Our target was a DUF559 domain-containing protein from Mesorhizobium sp.: MDLHIYPQHPVGKYRLDFAIPDKRIAIELDGHEYHKTKYQRTNDAKRDRWLYGQGWTVLRFTGTEIHQDLDRCLDEICTLVGVGRLNRPQK

Our starting binder was a 126-residue nanobody: EVQLQASGGGLVQAGGSLRLSCAASGRFFALYDAAWFRQAPGKEREFVTAILALSGRTSYTDSVKGRFTISRDNAKNTVYLEMNSLKPEDTAVYYCATAPLSDSDDYYRAYYYGYWGQGTQVTVSS

The site was a largely hydrophobic surface, built from the target's strands, helices and loops near both ends of its chain. Every structure here came from a model, and every effect on binding was predicted from those structures, not measured. Residues are numbered sequentially along each chain, without an antibody scheme.

The binder's CDR1 set Phe28 among target Phe18, Ile27, Leu29, Ile66, Leu70, Leu74 and Ile77. Its CDR2 reached target Cys78 and Leu86, while its CDR3 ran alongside target Leu3, His4 and Ile5. This design began as the current lead, and each trial changed whichever design held that place.

With L54I applied in the first trial, predicted binding was greatly reduced. In CDR2, Leu54 had rested against Cys78 on a target helix, whereas isoleucine met target Arg85 instead. Binder Ala30 and Asn74 picked up target Leu70, but that did not compensate. Since leucine and isoleucine differ only in their branching, shape probably mattered here.

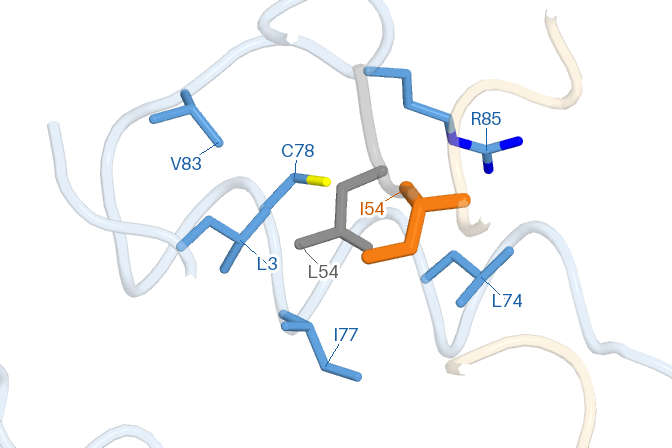
L54I is shown with the old side chain gray, the new one orange, and target residues including Cys78 and Arg85 blue. The close-ups each come from a single predicted structure, whose polar contacts are dashed; the text counts only contacts that most of the models share.

Think of the next substitution, L54Y, as a large downgrade to predicted binding. Where leucine had touched target Cys78, there was now a long aromatic side chain with a polar tip, and the binder could not be placed reliably. The ring may have been too large for the space.

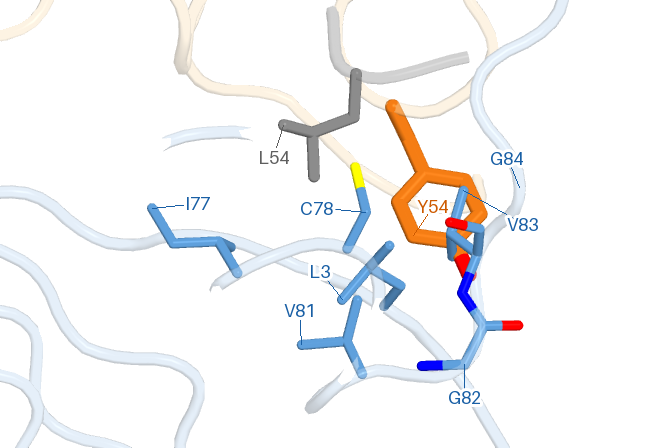
L54Y is overlaid on the earlier pose, near target Ile77, Cys78 and Val83.

The modelled interaction with the R27Y and L101M variant was essentially unaffected. In CDR1, Arg27 had formed a salt bridge with target Asp17 and a hydrogen bond to the backbone of target Leu29. Tyrosine instead hydrogen-bonded to target Gln8 and lay against Phe18 and Leu29, while binder Phe28 lost target Ile27. In CDR3, Met101 kept leucine's contacts with target Leu3 and Ile5. Gains and losses may have cancelled, and neither substitution was kept.

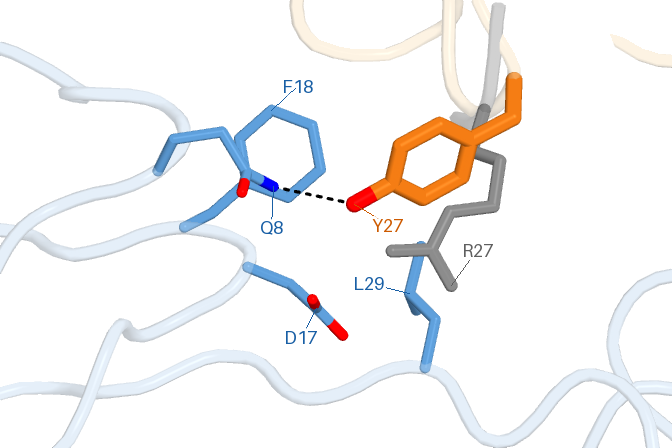
R27Y appears beside target Gln8, Asp17, Phe18 and Leu29.

With L31F and S55N applied, expected binding fell sharply. Leu31 in CDR1 had nestled against target Ile5 and Phe18, and Ser55 in CDR2 had shared a backbone hydrogen bond with target Leu86. No dependable arrangement emerged for the variant. Phenylalanine may have crowded the hydrophobic patch, but either substitution could have been responsible.

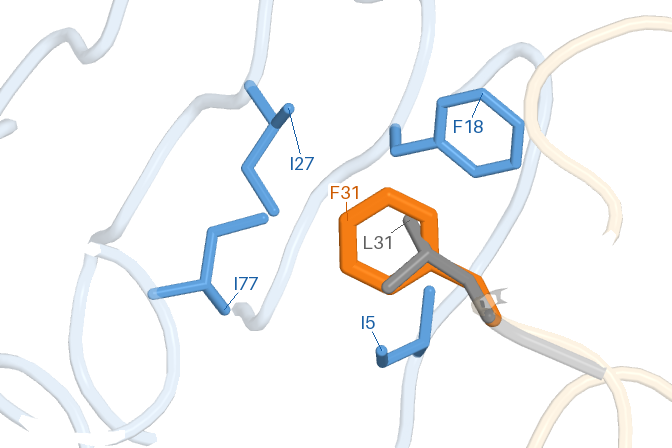
L31F is overlaid on the earlier pose, near target Ile5 and Phe18.

Think of S104G with Y111E as an upgrade to predicted binding. Neither CDR3 position touched the target steadily, before or after, so contacts did not explain the result. Glycine permits more backbone shapes and glutamate adds a negative charge, so either might have acted indirectly through the loop. Both were carried forward in the current lead.

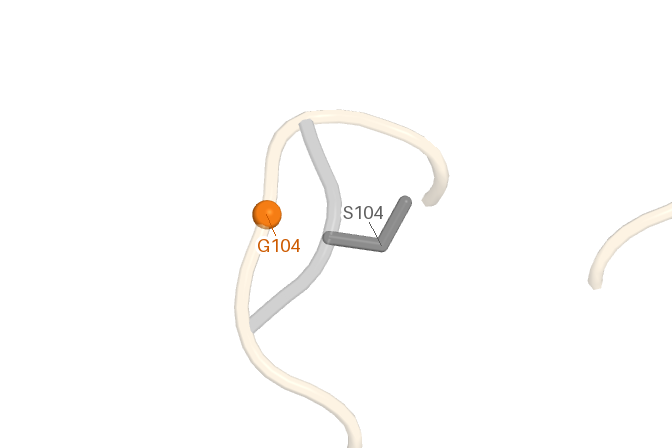
S104G is shown with no target residue close enough to draw.

The computed interaction with the L54S and A110L variant suffered badly. Binder Leu54 had been touching target Ile77 and Cys78. The variant sat differently, with Ser54 against target Phe18 and its backbone hydrogen-bonded to target Gln8. Position 110 in CDR3 made no lasting contact in either design. Losing leucine's hydrophobic bulk was a plausible cause, although this trial did not isolate it.

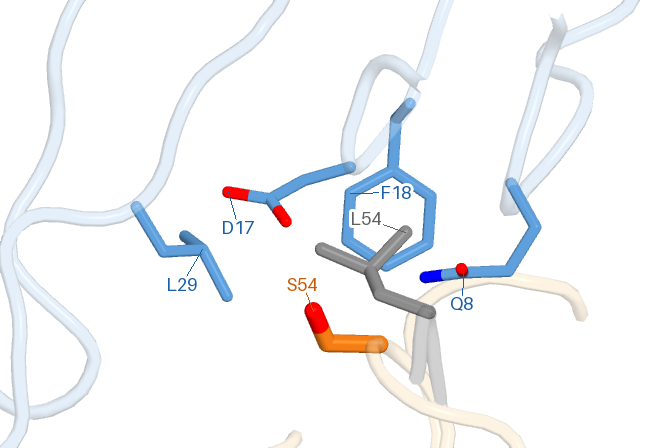
L54S appears near target Gln8 and Phe18, with the old binder overlaid on the new pose.

With D103R applied, predicted binding was reduced. Asp103 in CDR3 had touched target Met1 and Leu3, pairing backbones with Leu3 and making a further hydrogen bond to that residue's backbone. Arginine kept the pairing and the Leu3 packing but lost Met1 and the extra bond. The shorter aspartate seemed to fit this end of the target better.

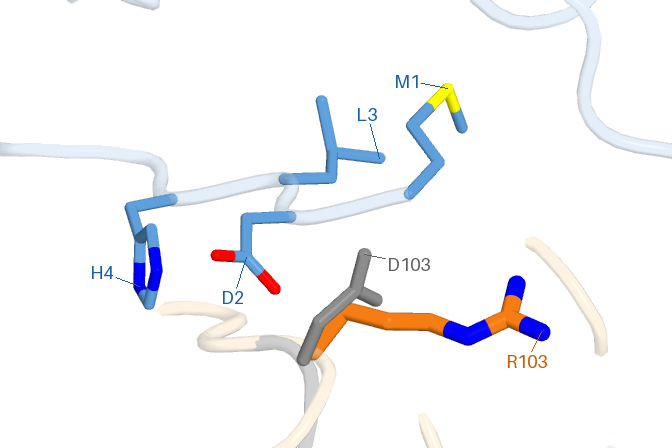
D103R appears beside target Met1, Asp2, Leu3 and His4.

Think of R57W as a steep downgrade to modelled binding. Arg57 in CDR2 had only grazed target Leu86. Tryptophan lay against target His35, the binder shifted, and the backbone bond between binder Ser55 and target Leu86 disappeared. The new aromatic contact apparently came at the expense of a more useful alignment.

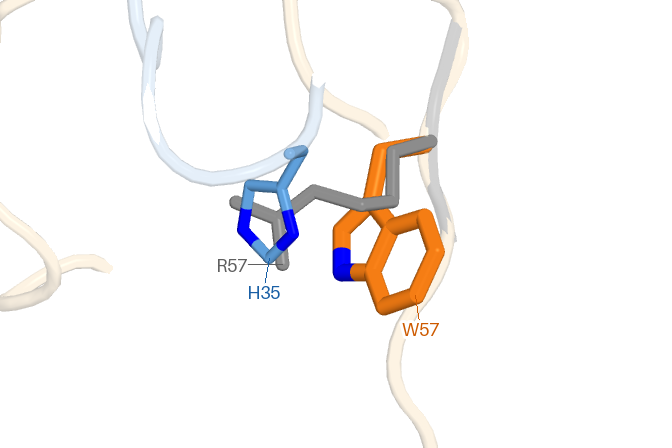
R57W appears near target His35, with the old binder overlaid on the new pose.

The predicted interaction with the F28T and L31G variant suffered heavily. Binder Phe28 had bridged the target's strands and helices, with Leu31 covering target Ile5 and Phe18 next door. Threonine is small and polar, and glycine has no side chain, so together they probably stripped out much of the hydrophobic core of the interface. The variant found no convincing placement.

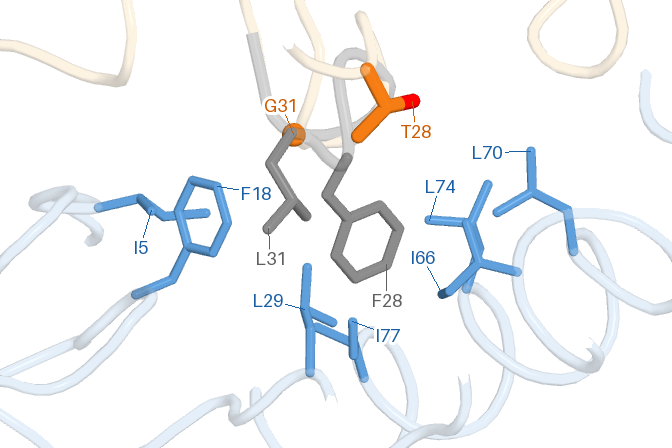
F28T and L31G are overlaid on the earlier pose, near target Ile5, Phe18, Leu29 and Leu74.

With L101T applied, computed binding dropped steeply. Binder Leu101 had lain against target Leu3 and Ile5 while pairing backbones with Ile5. Threonine ended up by target Phe18, with the binder in another orientation. A short, polar side chain was probably unable to hold CDR3 against that greasy stretch.

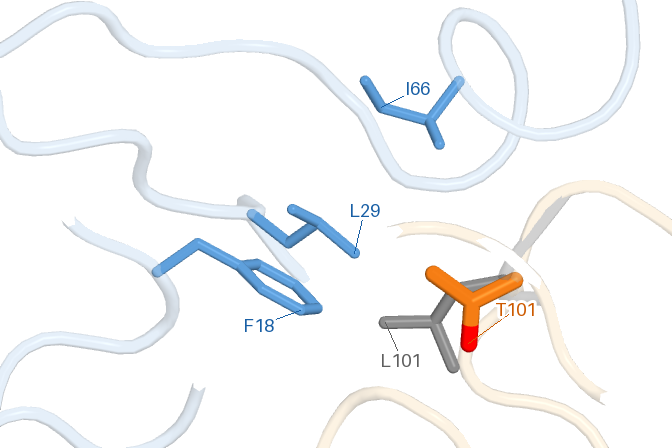
L101T appears near target Phe18, Leu29 and Ile66, with the old binder overlaid on the new pose.

Think of S55R with S102T as a major downgrade to expected binding. Binder Ser55 had made its backbone bond to target Leu86, and Ser102 in CDR3 had hydrogen-bonded to target His4. Both replacements added bulk beside paired backbones, where room may have been limited. With the variant's position uncertain, I cannot say which mattered.

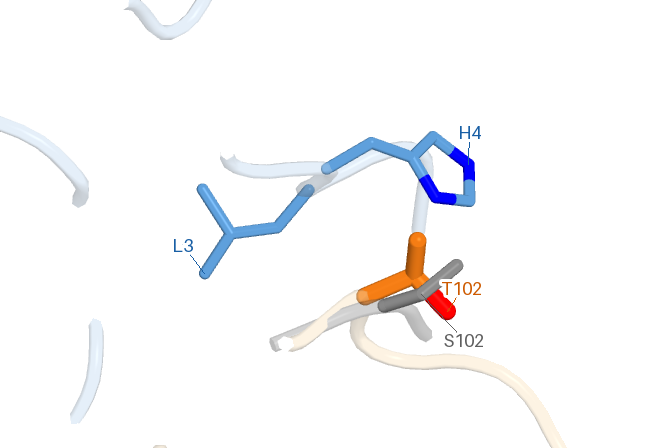
S102T is overlaid on the earlier pose, beside target Leu3 and His4.

The modelled interaction with the Y32E variant suffered severely. Tyr32 in CDR1 had leaned on target Phe18, and with glutamate there, no reliable complex emerged. Trading an aromatic partner for a charge beside a hydrophobic ring was likely costly, because a carboxylate prefers to stay in water.

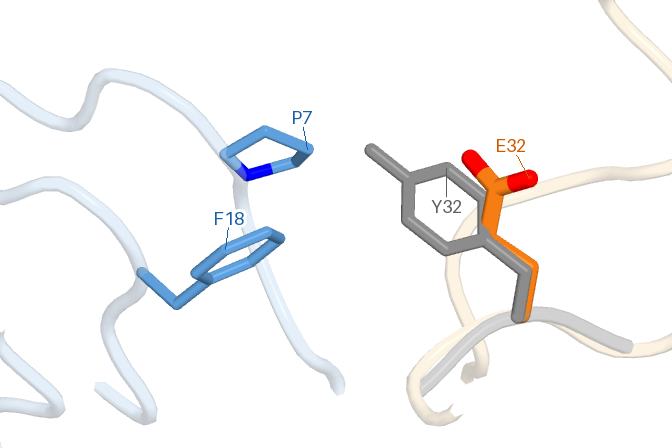
Y32E is overlaid on the earlier pose, near target Pro7 and Phe18.

With S55D and S102T applied, predicted binding was much weaker. The binder's serines had bonded to target Leu86 and His4, respectively, and their replacements could not be located with confidence. Opposite charges at position 55 had now fared alike, but both variants carried S102T, which might have accounted for either result.

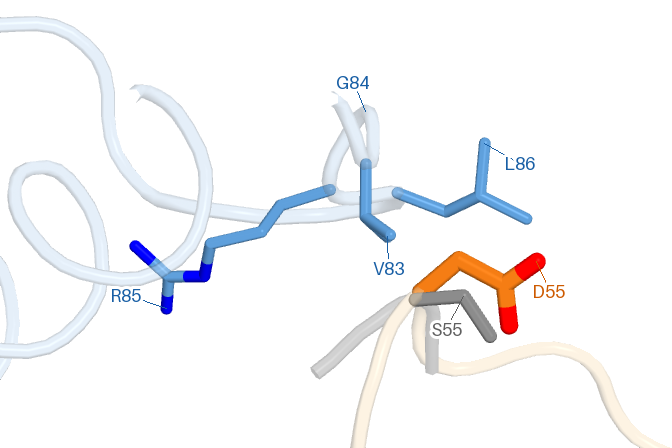
S55D is overlaid on the earlier pose, near target Arg85 and Leu86.

Think of L31V with D103W as a large downgrade to computed binding. Binder Val31 still touched target Ile5 and Phe18. Trp103 kept its backbone pairing with target Leu3 and reached Val83 and Asn87, but lost Met1 and the extra hydrogen bond. The binder shifted, and its gains included a salt bridge from its Asp33 to target Arg88. Meanwhile, its Leu54 lost target Ile77 and its Ser55 lost target Leu86. The new contacts apparently could not replace the old ones.

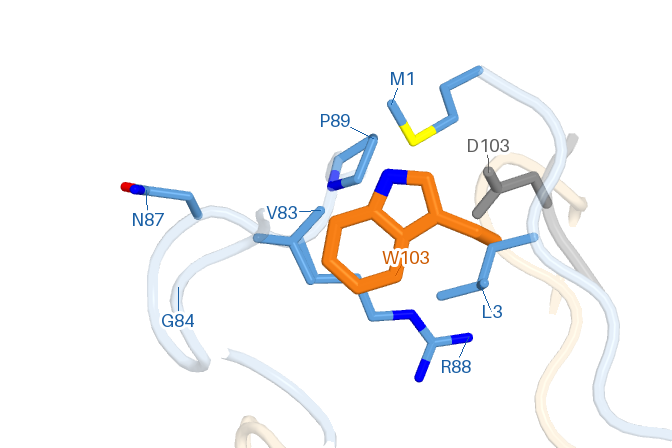
D103W appears among target Leu3, Val83, Asn87 and Arg88.

The expected interaction with the L31T and S55Y variant suffered greatly. Threonine brought a hydroxyl to where binder Leu31 had met target Ile5 and Phe18, and tyrosine put a large ring beside the backbone bond to target Leu86. Either could have upset the fit, and there was no trustworthy structure to tell us which.

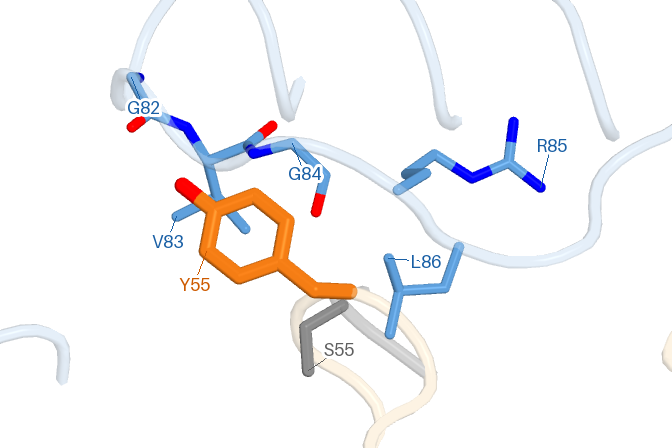
S55Y is overlaid on the earlier pose, along target Gly82 through Leu86.

With L101P and Y112K applied, modelled binding was far lower. Proline lacks a backbone amide hydrogen and restricts the chain's shape, so it plausibly disrupted the pairing of binder Leu101 with target Ile5. The binder adopted a different pose, with Pro101 on target Leu29. Position 112 in CDR3 had no stable contact before or after.

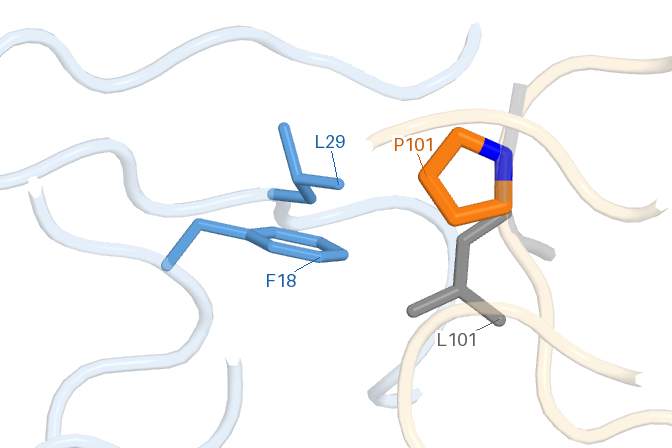
L101P appears near target Phe18 and Leu29, with the old binder overlaid on the new pose.

Think of L101W as an upgrade to predicted binding. Tryptophan preserved leucine's packing against target Leu3 and Ile5 and the backbone bond to Ile5, and it also reached target Val81 and Val83. Its broad ring seemed to bridge hydrophobic residues from opposite ends of the target chain. Elsewhere, binder Ala30 and framework Asn74 gained target Leu70, and binder Pro100 gained target Ile5, although binder Leu54 lost target Ile77. This variant became the current lead.

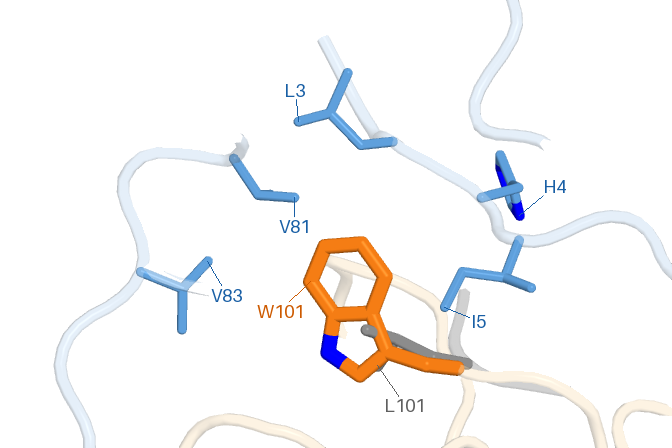
L101W appears among target Leu3, Ile5, Val81 and Val83.

The computed interaction with the W101Y variant suffered badly. Tryptophan had spanned target Leu3, Ile5, Val81 and Val83, but tyrosine left the binder without a well-defined position. Being aromatic was evidently not enough. Tyrosine's smaller ring and polar hydroxyl may have matched this patch poorly, and Trp101 stayed.

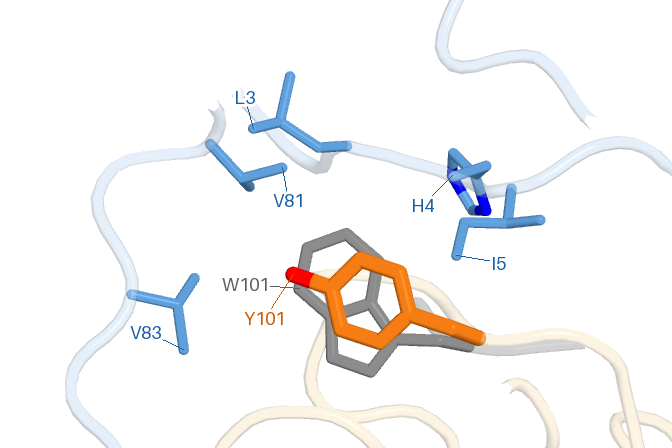
W101Y is overlaid on the earlier pose, near target Leu3, Ile5, Val81 and Val83.

With S102D applied, predicted binding was sharply reduced. In the current lead, Ser102 had touched target His4 and hydrogen-bonded to the backbone of target Leu3. Aspartate's charged side chain cannot donate such a bond, and it may also have been repelled by target Asp2. The variant had no clear pose against which to check either idea.

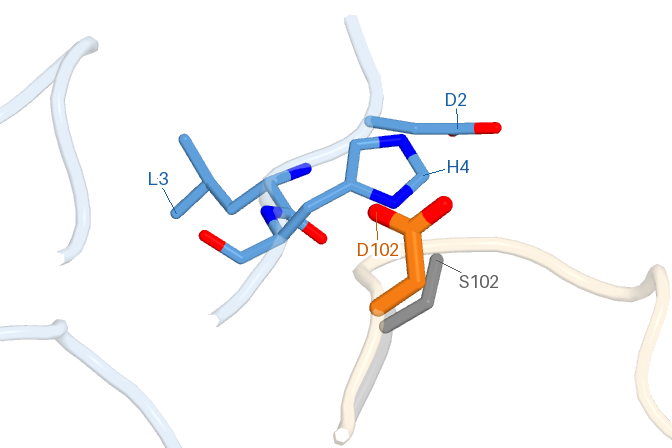
S102D is overlaid on the earlier pose, beside target Asp2, Leu3 and His4.

The best design overall carried L101W, S104G and Y111E. Its interface was modelled with confidence, and its predicted binding was far better than at the start.

Here is its sequence: EVQLQASGGGLVQAGGSLRLSCAASGRFFALYDAAWFRQAPGKEREFVTAILALSGRTSYTDSVKGRFTISRDNAKNTVYLEMNSLKPEDTAVYYCATAPWSDGDDYYRAEYYGYWGQGTQVTVSS

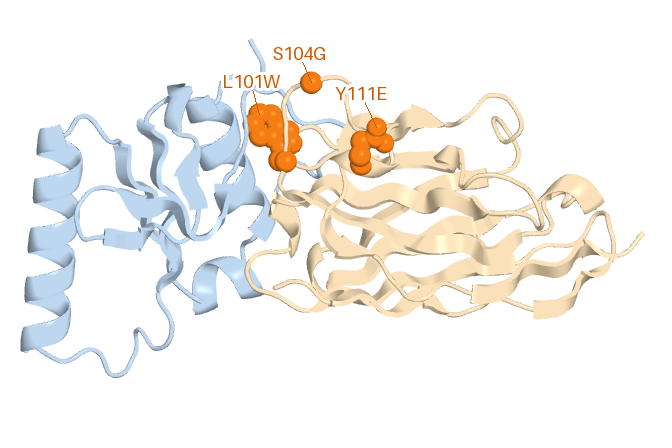
The whole complex shows the target in pale blue and the binder in pale orange, with L101W, S104G and Y111E as orange spheres.

So what did this target want from a binder? The predictions favored a hydrophobic CDR1, with Phe28 spanning the target's strands and helices, and Leu31 and Tyr32 around target Phe18. In CDR3, they favored tryptophan at 101, followed by a small hydrogen-bond donor at Ser102 and a short Asp103, with the backbone paired to target Leu3 and Ile5. In CDR2, they preferred leucine at 54 against target Cys78, with Ser55 and Arg57 beside target Leu86. Binder Gly104 and Glu111 helped as a pair, without steady contacts, and position 27 accepted tyrosine, at least alongside L101M.

The predictions argued against shrinking or charging the hydrophobic residues of CDR1, reshaping Leu54, putting a hydroxyl or proline at 101, and enlarging the serines at 55 and 102, although several of those substitutions were only tested in pairs. Added bulk was favored where it reached more hydrophobic surface while leaving the binder's pose and backbone hydrogen bonds in place.